# Fitting an antibody to a Flavobacterium GNAT family protein

Near the C-terminus of this GNAT family protein from Flavobacterium, a glutamate projected from a helix and met both chains of the starting antibody Fv.

Target sequence: MCYPFLIIDKATNQVAGSTRYGYLNHASQKCEIGWTWYGKDFQRTGLNKACKYELLNFGFEKIQFNRIQFSADLENTRSQNAIEKLGAVKEGLFRNNYIDSEGKSKDDVYYSIILEEWENTKCEYFGEFV

Starting heavy and light variable domains: VH: QVQLQQSGPELVRPGVSVKISCKGSGYTFTDFSIHWVKQSHAESLEWIGVIVPSAGKANYNQKFKDKATMTVDISSSTAYLELARLTSEDSAIYYCARTEPKARGLAYWGQGTLVTVSS VL: DIVMTQTPKFLLVSAGDKVTITCKASQSVYKVLTWYQQKPGQSPKLLIYYASSRYTGVPDRFTGSGYGTDFTFTISTVQAEDLAVYFCQQTMKLPRTFGGGTKVEIK

Co-folded model of the target and the binder:
């Protein structure tokens, strides 16, 4: 189950990219935020952090998820660093967890934020949006 | 090389205010929160609060909300802690510290600023 | 506020001894617990994060374990340079709270 989102930059009123809640599990009240793409003009503009804040805040405070997770390819240090800067807690390495577009088996690193952390994470890592 | 350099020791009379500085270098100052920690004695660390430099947004431990004011000056990469209406109970070493996101912990600390309130 | 109860308050040990320090949280902090070392006259240093992960440059003799409310910090073979006060801190909820500290002295 997934819920895709369109990202619109309000300053330019242009479509800036997309993201989604994936692996949505209502019975366990959890999801993953990922599959995020930004157009070239919107990369490294702070938009990613703002979008992650809105999804985390809505997920924890309105939907009331207990857990929101993130994953990144083991070789994608840029994505891993971005996830860590959200205050997400590293949980582990999943060996051969997906197949890439070339048919290669790839390893993932998983991170999460849980409901009990959200108020602290919001204040310490997303204070500019509170 | 991440460094946090604090201002020097303060010897002050009761009832006045003091303002401690913490200059960050070796990193992008606005990318990380700054925390303040009080040490009254060797076995007493207390978290005062956190300030997010990009917005100047501070969140305080309720215990210190009426005592401490945290601010930043982005242009000089400096965080400040102001302590108001000092009493002998405010005599302590005050540290600034920066988070390490992967650890969710305070990996980089200033050298500490000793504040002594004498009568 | 989450209360962190740290025991013992004081340890006097010989070089080579095993040191065990415990930290108990008043409610679950999951694994979101940090251990610091503060040597005399120095600022605290981060040793262990997420209960059991060693920070960069921390020697193997320092280990941590635990989940939920009960946490243990161990120095497997204490050395003279390990004379310090050790603190736990939960970082799950605001305000962040420290344990009361454990002073380790070497005889």
């Amino acid at each position: 189950m997934c819920y895709p989102f369109l990202i619109i930059d309000k300053a330019t009123n242009q479509v800036a990219g997309s993201t989604r809640y994936g692996y949505l599990n209502h019975a366990s009240q959890k999801c993953e935020i990922g599959w995020t793409w930004y157009g070239k003009d919107f990369q490294r503009t702070g938009l990613n952090k703002a979008c992650k804040y809105e999804l985390l805040n809505f997920g924890f405070e309105k939907i009331q998820f207990n857990r929101i997770q993130f994953s990144a390819d083991l070789e994608n240090t840029r994505s891993q660093n971005a996830i860590e800067k959200l205050g997400a807690v590293k949980e582990g390495l999943f060996r051969n967890n997906y197949i890439d577009s070339e048919g290669k088996s790839k390893d993932d690193v998983y991170y999460s934020i849980i409901l009990e952390e959200w108020e602290n994470t919001k204040c310490e890592y997303f204070g500019e949006f509170v | 090389q991440v460094q946090l350099q604090q201002s020097g020791p303060e010897l002050v009379r009761p009832g006045v205010s003091v303002k401690i500085s913490c200059k960050g270098s070796g990193y992008t100052f606005t990318d990380f929160s700054i925390h303040w920690v009080k040490q009254s004695h060797a076995e007493s660390l207390e978290w005062i609060g956190v300030i997010v430099p990009s917005a100047g947004k501070a969140n305080y431990n309720q215990k210190f909300k009426d005592k401490a004011t945290m601010t930043v000056d982005i242009s000089s990469s400096t965080a400040y802690l102001e302590l108001a209406r000092l009493t002998s109970e405010d005599s302590a070493i005050y540290y600034c510290a920066r988070t390490e996101p992967k650890a969710r912990g305070l990996a980089y600390w200033g050298q500490g600023t000793l504040v002594t309130v004498s009568s | 506020d989450i209360v962190m109860t740290q025991t013992p308050k004081f340890l006097l040990v010989s070089a080579g001894d095993k040191v065990t320090i415990t930290c108990k949280a008043s409610q679950s902090v999951y694994k979101v617990l940090t251990w610091y070392q503060q040597k005399p006259g120095q600022s605290p240093k981060l040793l262990i994060y997420y209960a059991s992960s060693r920070y960069t440059g921390v020697p193997d003799r320092f280990t941590g374990s635990g989940y939920g409310t009960d946490f243990t910090f161990t120095i497997s073979t204490v050395q003279a340079e390990d004379l310090a006060v050790y603190f736990c801190q939960q970082t799950m909820k605001l305000p962040r709270t420290f344990g009361g500290g454990t002073k380790v002295e070497i005889k």

All structures here were predicted, and every change in binding was scored by a computational model rather than measured. Numbering runs sequentially along each chain, not by an antibody scheme, and antibody residues are labelled heavy or light.

That glutamate, target E124, formed a salt bridge with light R96 and lay against heavy H35. Nearby, the light chain covered target I114, E116, E117 and N120 and reached a strand at V89 and K90. The heavy chain met target E84, K85 and G87, plus the stretch from C123 to V130.

## Light T91→R / L94→F

This variant scored far below the starting design. Light T91 had hydrogen-bonded through its backbone to target N120, while light L94 rested on N120 and C123. The variant could not be placed reliably, so crowding by the larger side chains is only a possible explanation.

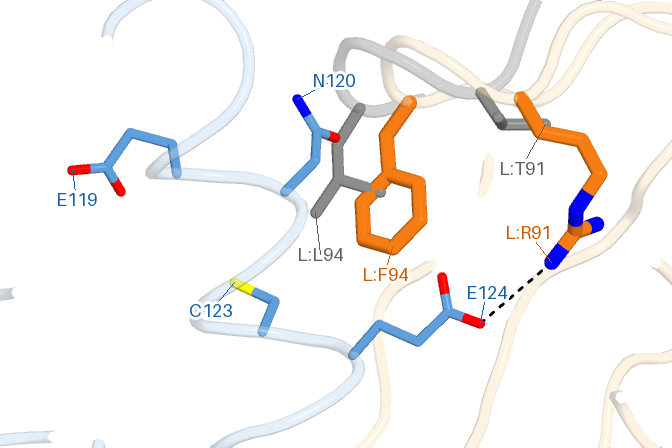
Light T91→R / L94→F near target N120, C123 and E124, with old side chains gray, new ones orange and target residues blue. These views use one predicted model apiece and draw its polar contacts as dashes; the text follows the consensus of the predictions, so the two can differ.

## Light K93→L / R96→K

The pair scored above the starting design and became the running best. Light K96 kept the salt bridge to target E124, and light position 93 shifted from target E116 to E117, where leucine could lie along the glutamate's nonpolar stem. Heavy H35 gained a hydrogen bond to E124 as other heavy-chain contacts rearranged. Either substitution could have supplied the gain.

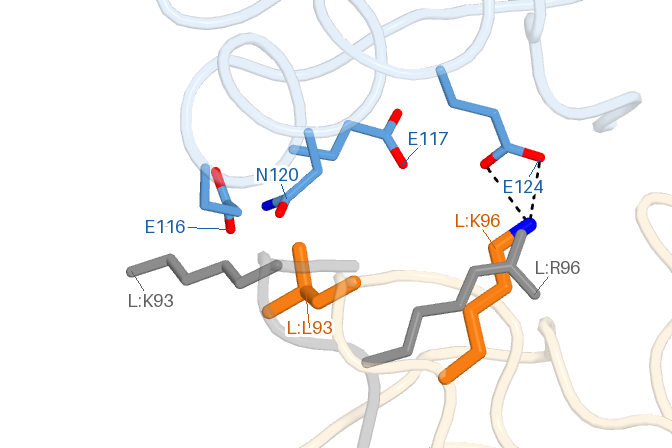
Light K93→L / R96→K beside target E116, E117 and E124.

## Light Y50→R / L94→V

Together these scored far below the running best. Light Y50 had covered target V89 and K90, and light L94 had held N120 through packing and a backbone hydrogen bond. No dependable complex emerged, but exchanging an aromatic ring for a positive charge beside a valine and a lysine may have been a poor match.

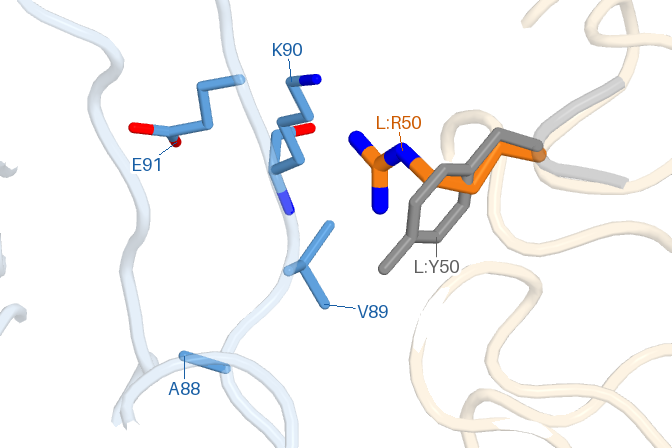
Light Y50→R, overlaid on the earlier design's pose, beside target V89 and K90.

## Heavy K102→S / light L93→K

The result scored below the running best. Heavy S102 still touched target E84, as the lysine had. Restoring light K93 moved its contact from target E117 back to E116, and heavy R104 and light V32 lost contact with target V89. This hinted that leucine suited light position 93 better, although the serine might also have mattered.

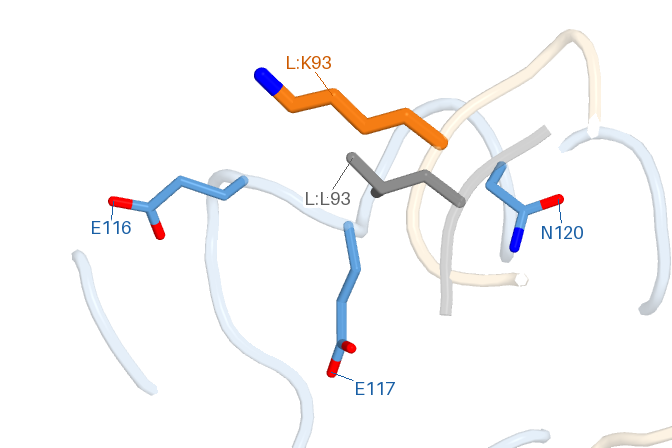
Light L93→K with target E116, E117 and N120.

## Heavy V52→H / K102→S / light V32→F / K96→H

These four substitutions scored far below the running best, and the binding geometry was left uncertain. Heavy V52 had fitted against target E124 and G127, heavy K102 against E84, and light V32 against V89. Rings may have been too bulky for the valine sites, and a mostly neutral histidine would hardly replace the salt bridge from light K96 to target E124.

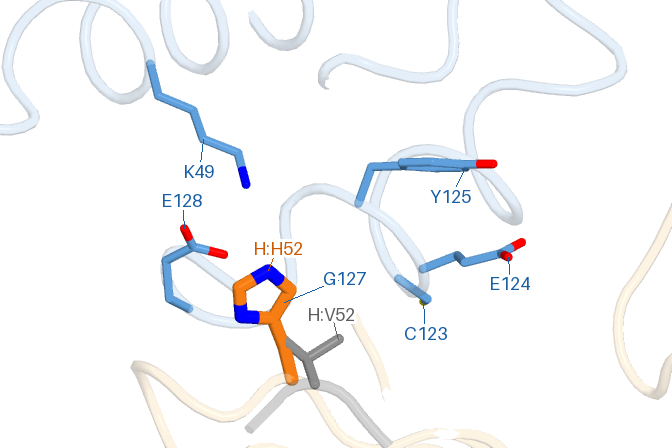
Heavy V52→H among target E124, G127 and E128.

## Heavy S33→N / light M92→F

This combination scored above the running best and was carried forward. Heavy S33 had only grazed target E124, whereas the longer asparagine hydrogen-bonded to its backbone. Light F92 spread across target I114, E116 and E117, where methionine had met only E116. Heavy N59 also gained a bond to the backbone of target C123, though heavy H35 lost its bond to E124. Both polar reach and broader packing plausibly helped.

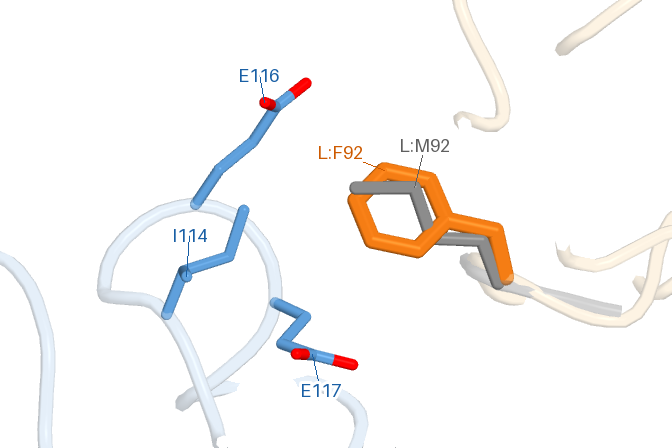
Light M92→F against target I114, E116 and E117.

## Heavy F32→L / light K31→R / V32→I / L94→F

The variant scored about level with the running best and was not kept. Heavy L32 gave up the contact with target K85, and light R31 lost the hydrogen bond to the K90 backbone. Light I32 stayed on target V89, while light F94 held N120 and added E124, perhaps offsetting those losses. Tolerance of this phenylalanine suggested that light T91→R had been the larger problem in the first variant.

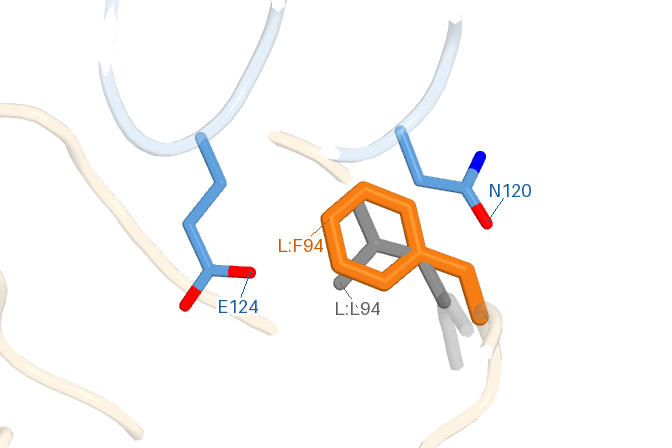
Light L94→F next to target N120 and E124.

## Heavy P101→G / light Y30→E

With these two substitutions, the design scored far below the running best and had no trustworthy placement. Heavy P101 had sat against target E84 and K85, while light Y30 had covered I114 and hydrogen-bonded to E116. Glycine may have loosened CDR-H3, and the new glutamate may have been repelled by target E116.

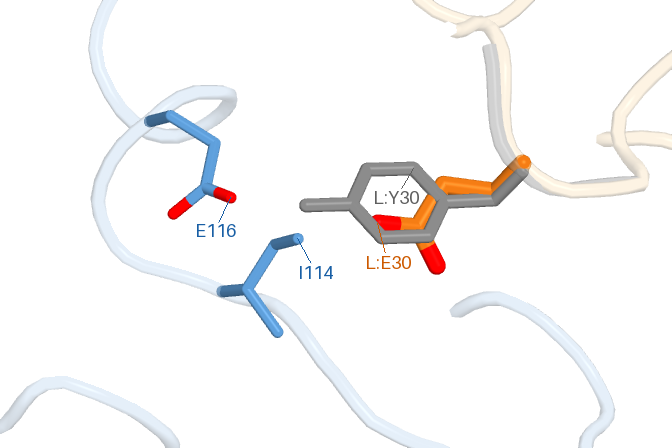
Light Y30→E beside target I114 and E116.

## Heavy F32→W / V52→K / light F92→N / L93→Q

This set scored far below the running best. Light F92 and L93 had together covered target I114, E116, E117 and N120, packing that polar amides might not reproduce. The heavy substitutions added bulk near target K85 and charge at a marginal contact near G127. Without a reliable structure, the cause remained open.

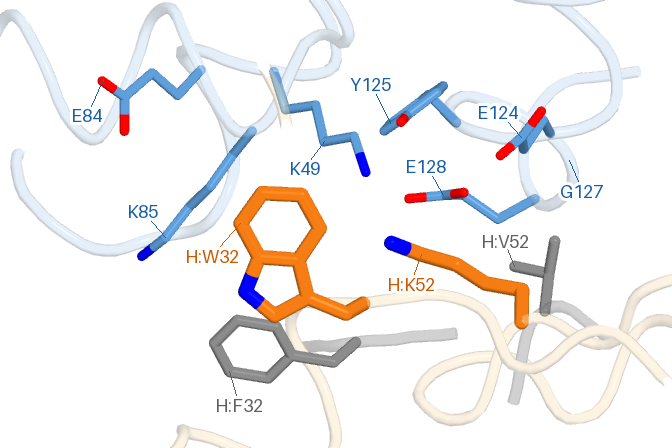
Heavy F32→W / V52→K with target K85, E124, G127 and E128.

## Light Y30→N / V32→A

The two smaller side chains scored far below the running best. Light N30 merely brushed target I114 and lacked the tyrosine's hydrogen bond to E116, while light A32 no longer held V89. New hydrogen bonds appeared elsewhere but apparently could not compensate for the shorter reach of CDR-L1.

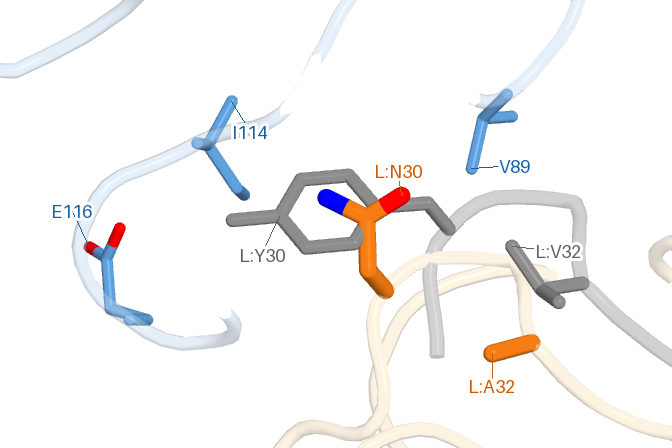
Light Y30→N / V32→A near target V89, I114 and E116.

## Heavy P53→T / S54→A / T99→E / L106→F

This variant scored above the running best and replaced it. Heavy T99 had made no stable target contact, but glutamate reached a hydrogen bond with target Y125, despite sitting near the like charge of E124. That bond may have outweighed the repulsion. Heavy T53, A54 and F106 made no lasting contact with the target, so the interface did not reveal their contribution.

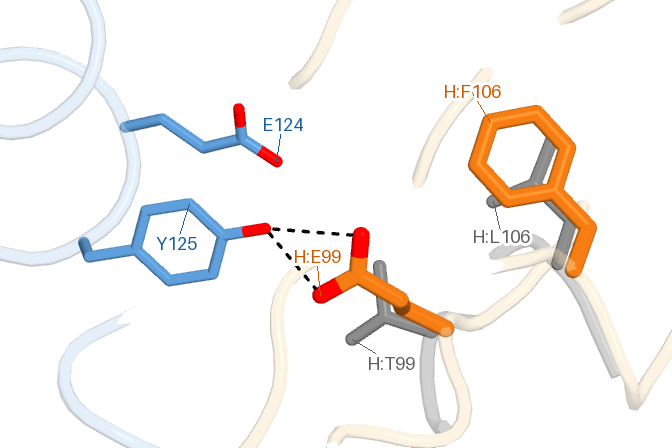
Heavy T99→E / L106→F with target E124 and Y125.

## Heavy D31→T / K57→V / light Y50→M / L93→I

Here the score fell far below the running best. Heavy V57 lost the hydrogen bond to the backbone of target V130, and light M50 kept V89 but lost both packing and a backbone bond at K90. Heavy position 31 stayed peripheral, and light I93 added target N120. Removing two side-chain hydrogen-bond donors seemed the likeliest cost.

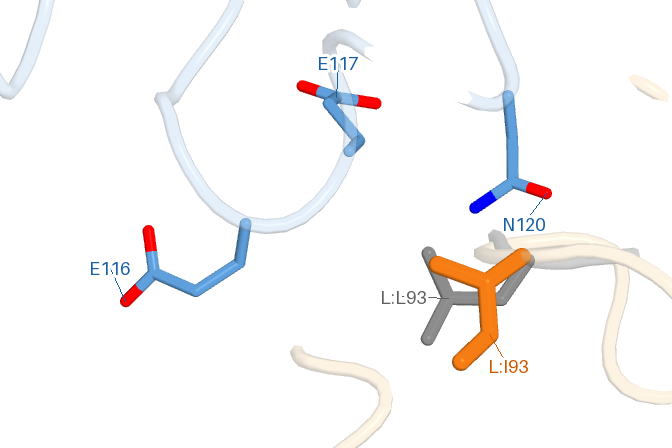
Light L93→I beside target E116, E117 and N120.

## Heavy A55→V / N59→S / light Y30→M / F92→L

The four together scored below the running best. Heavy V55 still met target E128, but the shorter heavy S59 lost the bond to the C123 backbone. Light M30 left target I114 and E116, and light L92 retained only E117. The two aromatic rings had probably covered this patch better than their aliphatic replacements.

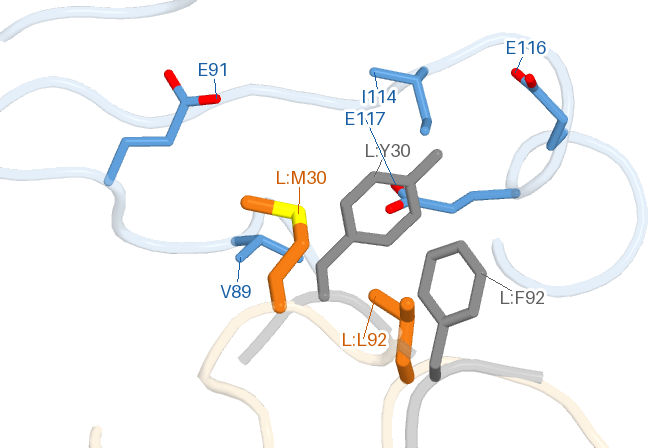
Light Y30→M / F92→L with target V89, I114, E116 and E117.

## Heavy V50→D / P101→R / light Y30→E / V32→M

This design scored far below the running best and yielded no convincing complex. Heavy V50 had skirted target E124 and light Y30 had bonded to E116, so both new acids risked repulsion. The longer residues at heavy 101 and light 32 may also have disturbed packing against target E84, K85 and V89.

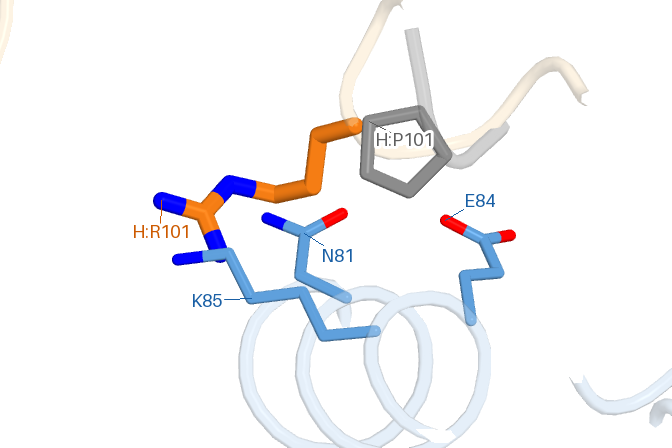
Heavy P101→R, overlaid on the earlier design's pose, near target N81, E84 and K85.

## Heavy P101→H / R104→N / light K31→Y / L94→E

These substitutions left the score far below the running best. Heavy R104 had linked the target's G87 backbone and E117 side chain, and light K31 had bonded to the K90 backbone. Heavy P101 and light L94 had supplied packing. The new contacts could not be determined, but removing two positive charges and adding an acid probably suited this glutamate-rich surface poorly.

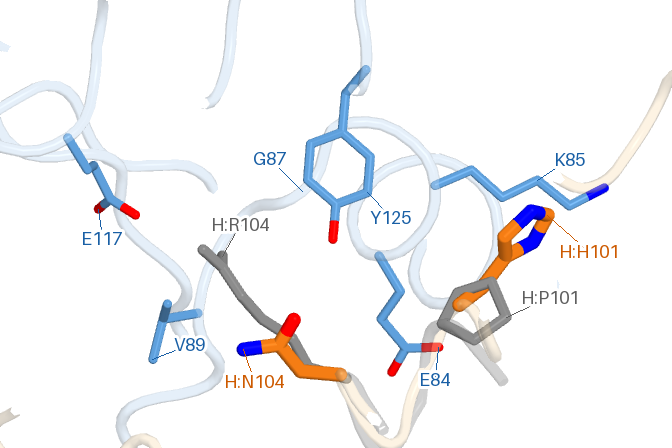
Heavy P101→H / R104→N among target E84, K85, G87 and E117.

## Heavy N59→F / R104→A

The pair scored far below the running best. Heavy A104 lost both the salt bridge to target E117 and the hydrogen bond to the G87 backbone. Heavy F59 touched target C123 but could not donate the asparagine's hydrogen bond. Nonpolar contact was apparently no substitute for these polar links.

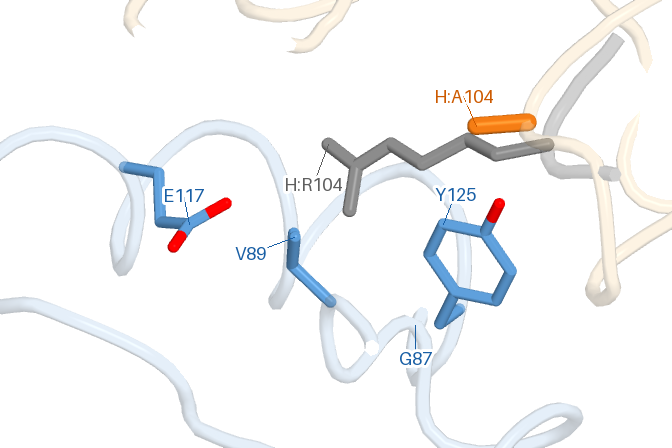
Heavy R104→A with target G87, V89 and E117.

## The resulting design

The overall best carried heavy S33→N / P53→T / S54→A / T99→E / L106→F and light M92→F / K93→L / R96→K. It scored far above the start, with a confidently predicted interface.

Final sequence: VH: QVQLQQSGPELVRPGVSVKISCKGSGYTFTDFNIHWVKQSHAESLEWIGVIVTAAGKANYNQKFKDKATMTVDISSSTAYLELARLTSEDSAIYYCAREEPKARGFAYWGQGTLVTVSS VL: DIVMTQTPKFLLVSAGDKVTITCKASQSVYKVLTWYQQKPGQSPKLLIYYASSRYTGVPDRFTGSGYGTDFTFTISTVQAEDLAVYFCQQTFLLPKTFGGGTKVEIK

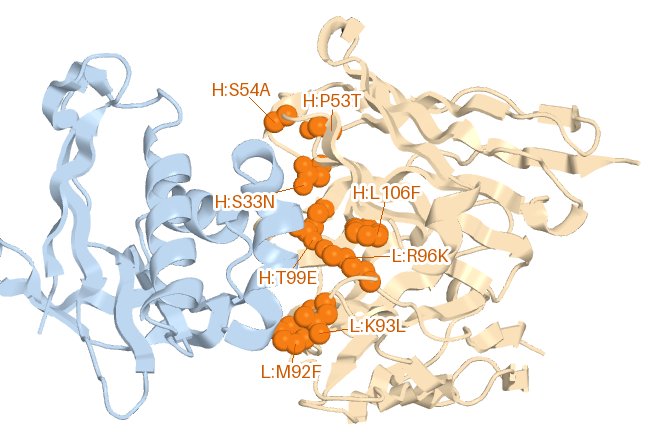
The whole final complex, with the target pale blue, the antibody pale orange and side chains that differ from the start as orange spheres.

## What this target wants from a binder

Because substitutions always came in groups, preferences at single positions are inferences. The predictions favored aromatic rings at light 30 and 92 over target I114 and E116, and tyrosine at light 50 along V89 and K90. Medium-sized hydrophobic residues at light 32 and 93 completed the packing on target V89 and E117, while leucine or phenylalanine at light 94 covered N120.

They also favored positive charges facing the helix, with heavy R104 at target E117 and light K96 at E124. Hydrogen-bond donors reached the target's backbone from heavy N33, K57 and N59, and heavy P101 rested against target E84 and K85.

The changes to avoid, by these predictions, were removing the light-chain rings, stripping out several backbone-binding donors, replacing heavy P101 or R104, and putting large polar residues at heavy 52 or light 91. New acids generally accompanied much weaker predicted binding. The exception, heavy E99, had a hydrogen-bond partner in target Y125.